User: What chemical problem does this site on a Burkholderiaceae cupin type-2 domain-containing protein pose?

Target: MHRHRPVTVIRSVSAAAIFAGCAGAFAQASQPAAAAAPPSAPPLSAQIINMGGMAPDEIGPVIAEMGTLRTKTLVTAANGTVGVQVGTVAKHTHTYSDEIQYVMSGTATVWLDNAPREVRAGDLIVIPRGVVHGTLTTSTDFKSMAIKLPPQRAGDTRKVP

Starting binder, a 77-residue minibinder: SLKIILKILKQLLKQLKEALKEVKERDKRNGIPKTSGYENPDNGDYDVEPSTPEQAPLKMGIVTTEQKIDLVEYELQ

Model: The site mixes greasy side chains, charges and exposed backbone, so a binder must cover nonpolar surface without stranding polar groups. The starting binder's long loop lies against target I63, E65 and M66, while its second helix meets target K91, W111 and L136. All structures and mutation effects here are computed, not measured.

User: Do D42->E in the binder's loop and A56->S in its second helix make a stronger binder?

Model: No, predicted binding is equivalent. D42 rests against target K72, whereas E42 only grazes target Q152. Alanine and serine both just brush target A64. The starting sequence remains the working design.

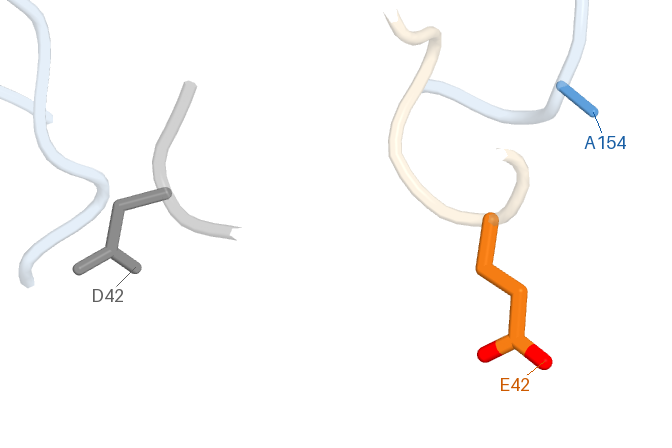
D42->E near target A154, with the old binder overlaid on the new pose, the old side chain gray, the new orange and target residues blue. In every panel, a dashed line is a polar contact in that particular model; the text counts only contacts that most of the models share.

User: Does pairing D42->E with E25->A, in the first helix, make the association less stable?

Model: No, modelled stability is about the same. Position 25 has no lasting target contact either way, and E42 trades target K72 for a glancing touch on target T73. Neither mutation is kept.

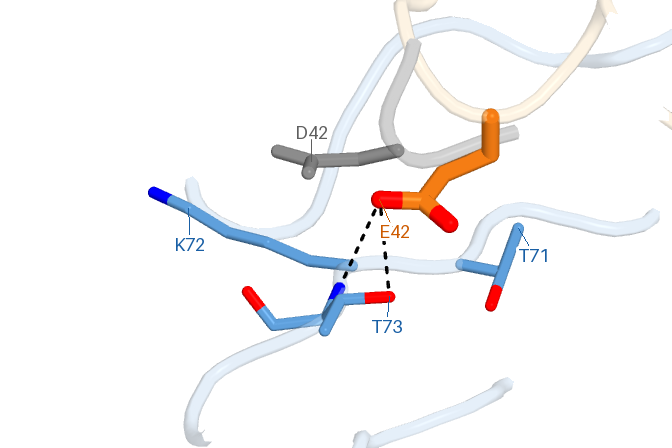
D42->E beside target T71, K72 and T73.

User: With N43->W in the loop, would the binder lose grip?

Model: No, its predicted grip tightens. Asparagine touches target I63, while tryptophan spans target I63 and E65. Binder G44 and D45 also gain backbone-to-backbone hydrogen bonds with target G155 to T157. The broad ring probably covers the isoleucine better and helps seat the loop. This becomes the working design.

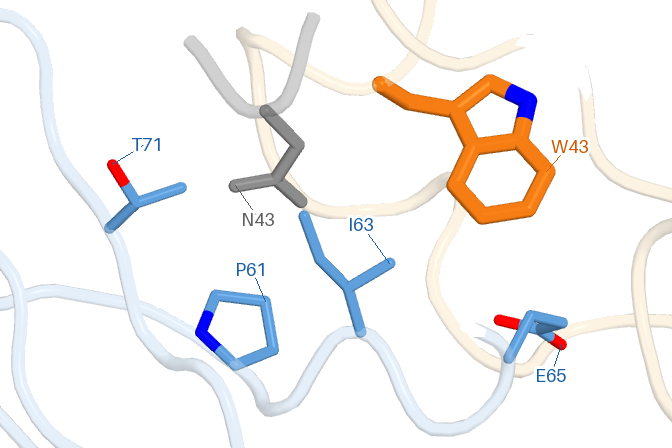
N43->W with target P61, I63, E65 and T71.

User: Is a variant with E49->D in the loop and D70->N in the second helix stronger?

Model: No, it is predicted to be weaker. N70 still touches target K91 and W111, but the neutral amide forfeits the salt bridge to that lysine. Binder position 49, previously just skimming target E65, now puts a like charge close to it. Either could hurt, and both are dropped.

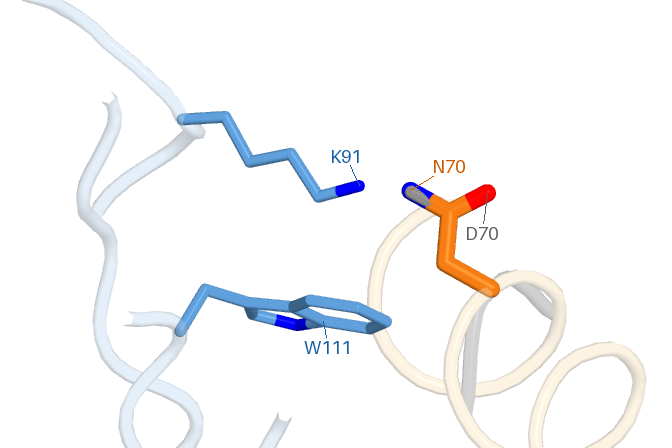
D70->N beside target K91 and W111.

User: Does the loop mutation D45->Y destabilize the association?

Model: No, computed stability barely moves. Tyrosine keeps the contact with target Q152 and the backbone bonds to target D156 and T157, and adds target R153. This suggests the backbone matters more here than the charge. The working design keeps D45.

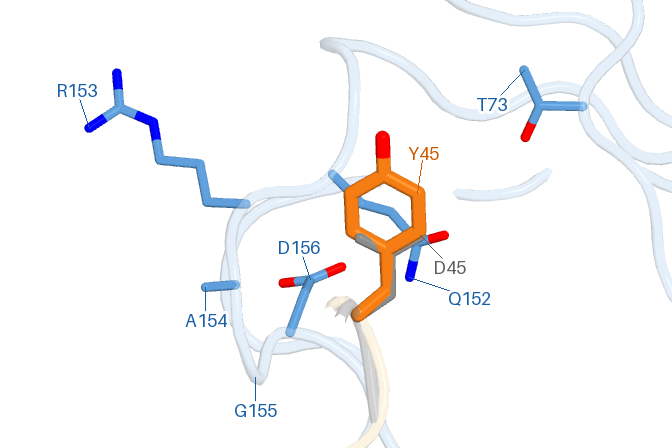
D45->Y with target T73 and Q152 through D156.

User: Would Y46->R in the loop, together with D70->I, loosen the grip?

Model: Yes, the modelled grip loosens, and the pose shifts. Y46 lies against target I63, M66, L69 and T157, while arginine keeps only T157, plausibly because a charged group suits that greasy patch poorly. I70 still meets target K91 and W111 but cannot form the salt bridge. The effects cannot be separated, and neither mutation stays.

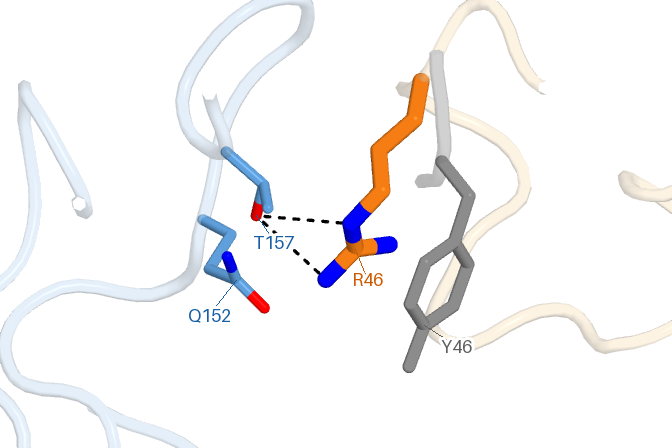
Y46->R near target Q152 and T157, with the old binder overlaid on the new pose.

User: Do K59->Y and T64->Y, both in the second helix, strengthen binding?

Model: No, predicted binding weakens. Y59 settles against target E65, which the lysine barely reached, and position 64 swaps target T88 for L136. Meanwhile binder K68 loses target L136, and binder W43 loses target I63 and E65. The bulky rings may displace useful packing, so the working design stands.

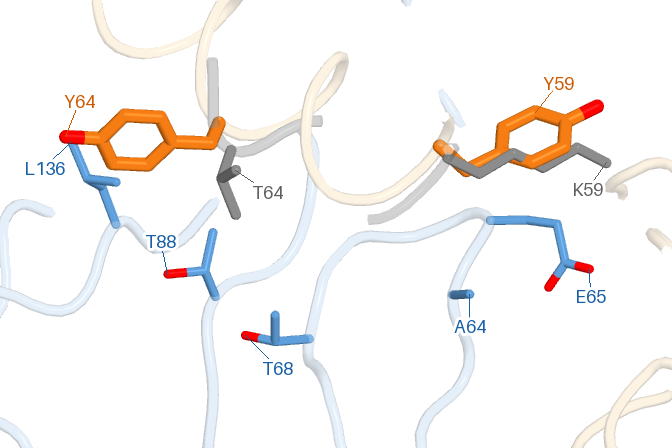
K59->Y and T64->Y with target A64, E65, T68, T88 and L136.

User: Do Q67->F and Y74->F, on the same helix, make the complex less stable?

Model: No, it is expected to be about as stable. Q67 hydrogen-bonds to target W111 and the backbone of target V89. F67 gives up those bonds but contacts target W111, G134, T135 and L136. F74 keeps target P116 and adds target W111 and A115. New packing may offset the lost bonds, and neither mutation is adopted.

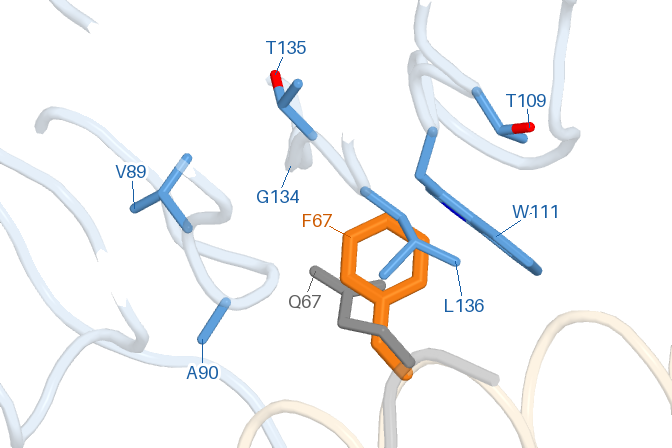
Q67->F among target V89, A90, T109, W111, G134, T135 and L136.

User: Would D42->E with Q67->M cost the binder grip?

Model: No, the predicted grip tightens. M67 replaces glutamine's hydrogen bonds with packing against target V89, A90, W111, G134, T135 and L136, a surface its flexible, nonpolar chain probably fits well. E42 keeps the hydrogen bonds that D42 makes to target T73 in the working design and adds target T71 and K72. Neither mutation is isolated here, and both join the working design.

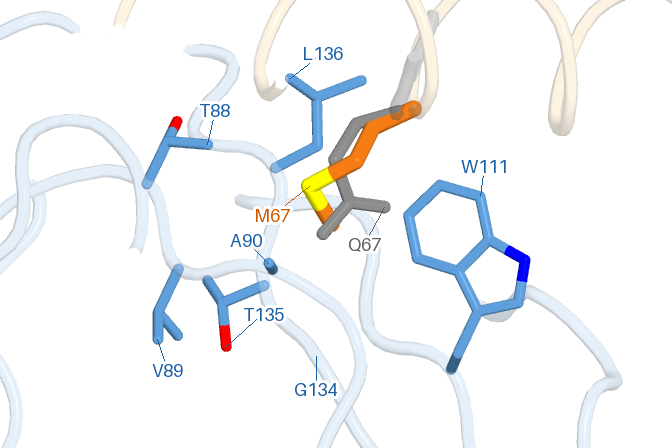
Q67->M among target T88, V89, A90, W111, G134, T135 and L136.

User: Does M60->Q, in the second helix, give a stronger binder?

Model: No, a weaker one is predicted. Methionine sits against target V62, A64 and G67, while glutamine contacts target A64 and T68. A polar amide is probably a poor match for this largely nonpolar patch. M60 stays.

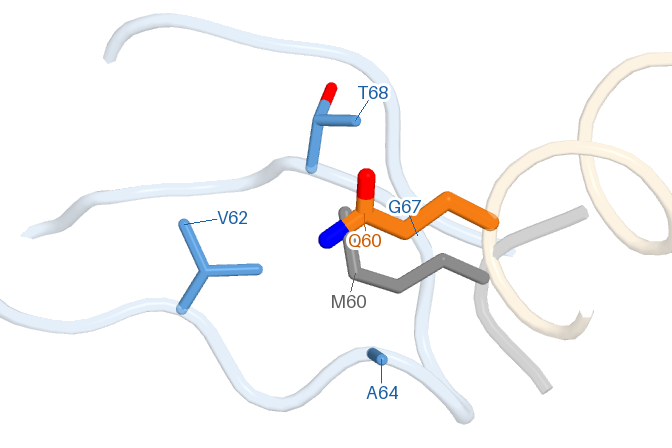
M60->Q with target V62, A64, G67 and T68.

User: Does D47->P in the loop make the association less stable?

Model: Yes, modelled stability falls. D47 makes a backbone hydrogen bond with target T157, whereas proline loses it and merely grazes target E65. Proline lacks a backbone NH and restricts the chain, either of which could disturb this pairing. D47 is retained.

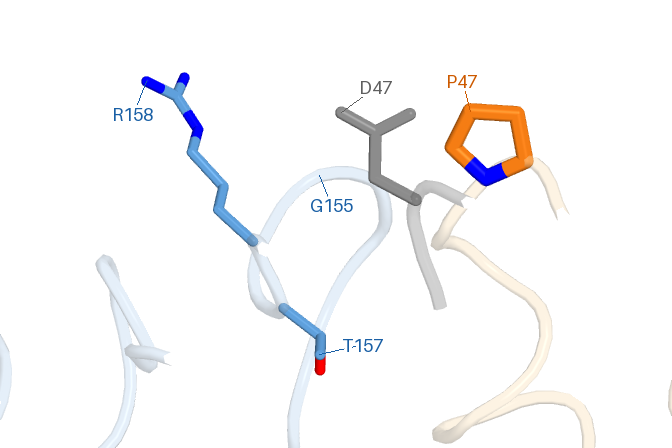
D47->P near target G155, T157 and R158.

User: With E25->A and D45->L, would the binder lose its hold?

Model: Yes, the predicted hold loosens and the pose moves. Position 25 still has no stable target contact. D45 touches target Q152 and bonds to the backbone of target G155 to T157, while leucine loses all of that and leans on target I63 and T157. Since tyrosine is tolerated here, lost backbone pairing is a likelier cause than lost charge. Both mutations are discarded.

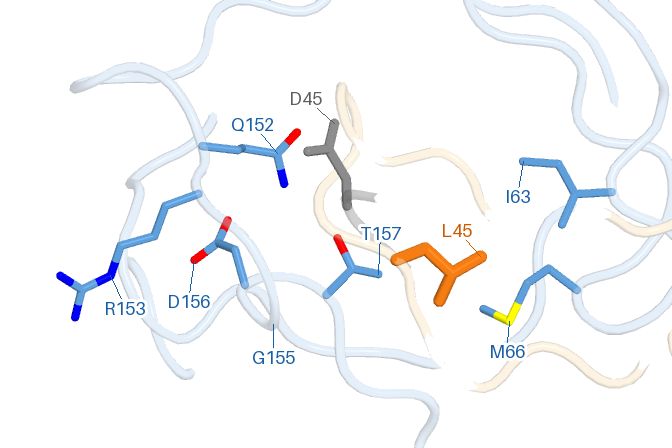
D45->L with target I63, M66, Q152, R153, G155, D156 and T157.

User: Is a W43->M variant stronger?

Model: No, it is predicted to be equivalent. Methionine keeps target I63 and lets go of target E65, suggesting that nonpolar cover for the isoleucine matters more than the ring itself. The working design keeps W43.

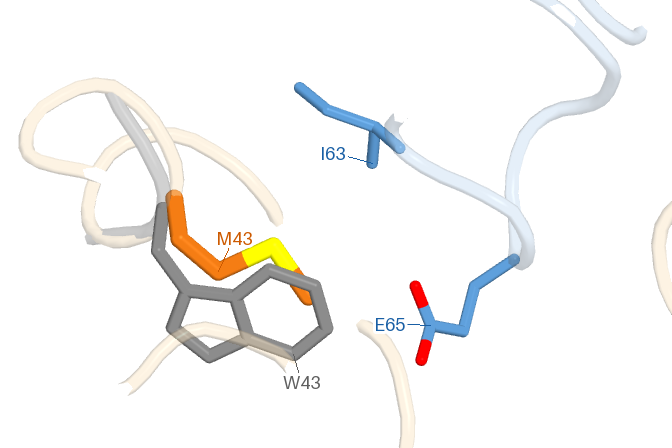
W43->M beside target I63 and E65.

User: Does E18->G in the first helix, combined with M60->Q, destabilize the complex?

Model: Yes, computed stability drops. Position 18 makes no steady target contact before or after. This time Q60 keeps target V62, A64 and G67 and adds target T68, which points to its polarity rather than lost contacts, although glycine could also unsettle the helix. Neither is kept.

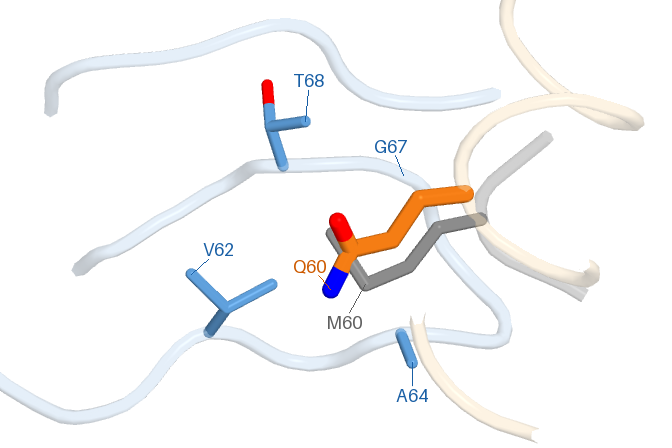
M60->Q alongside target V62, A64, G67 and T68.

User: Would the loop mutation S51->D loosen the grip?

Model: Yes, the grip is expected to loosen. Serine hydrogen-bonds to target E65 through both backbone and side chain. Aspartate loses these bonds and only brushes target A64, and binder S36 also loses its bond to that glutamate. Repulsion between the acids is a plausible cause. S51 stays.

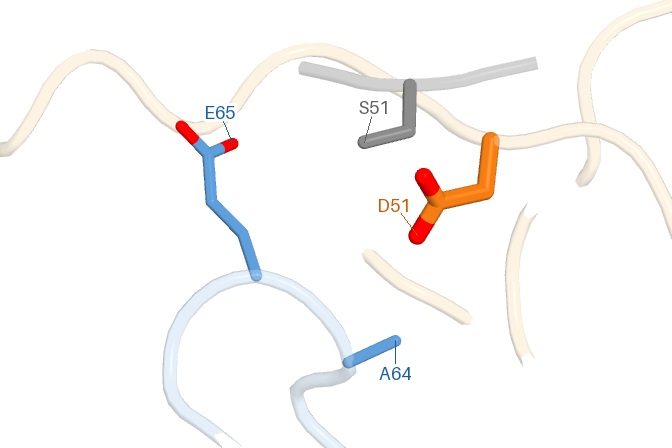
S51->D near target A64 and E65.

User: Does Q11->A in the first helix, together with M60->Q, strengthen binding?

Model: No, predicted binding is weaker. Neither residue at position 11 engages the target steadily. Q60 again holds methionine's partners plus target T68, and since M60->Q is unfavorable alone, it is the likely cause. The working design is unchanged.

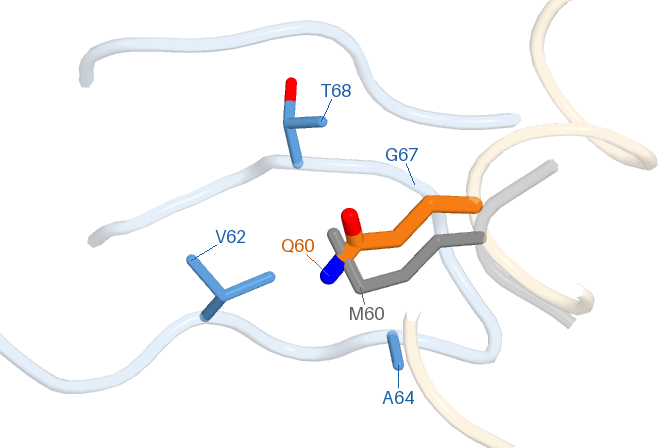
M60->Q against target V62, A64, G67 and T68.

User: Which design comes out best, and what does this target want?

Model: The best carries D42->E, N43->W and Q67->M, and is predicted to bind better than the start, with a confidently modelled interface.

Final binder: SLKIILKILKQLLKQLKEALKEVKERDKRNGIPKTSGYENPEWGDYDVEPSTPEQAPLKMGIVTTEMKIDLVEYELQ

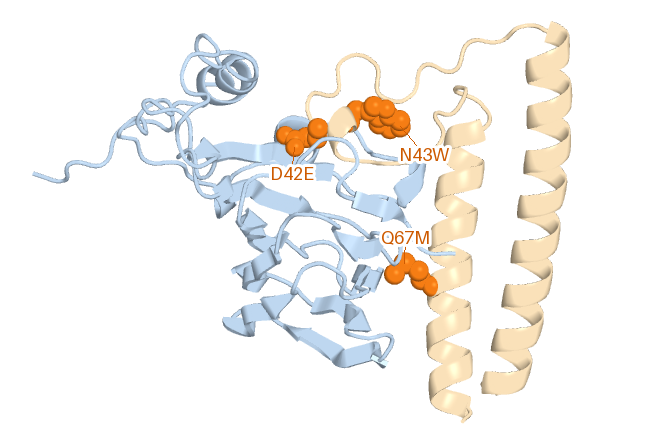
The final complex, with the target pale blue, the binder pale orange and side chains that differ from the start as orange spheres.

In the binder's loop, the predictions favor a large nonpolar residue at 43, tryptophan or methionine, over target I63. They favor a backbone at 44, 45 and 47 that can pair with target G155 to T157, and serine at 51 to hydrogen-bond with target E65. In the second helix, they favor methionine at 60 against target V62, A64 and G67.

Evidence from paired mutations is less direct, but it supports tyrosine at 46 on the greasy patch around target M66, methionine at 67 between target V89, W111 and L136, and aspartate at 70 opposite target K91. Glutamate at 42 fits beside target T73, with no demonstrated benefit of its own.

The predictions argue against proline at 47, glutamine at 60 and aspartate at 51, next to the target's acidic E65. They also disfavor tyrosines at 59 and 64 together, and probably leucine at 45.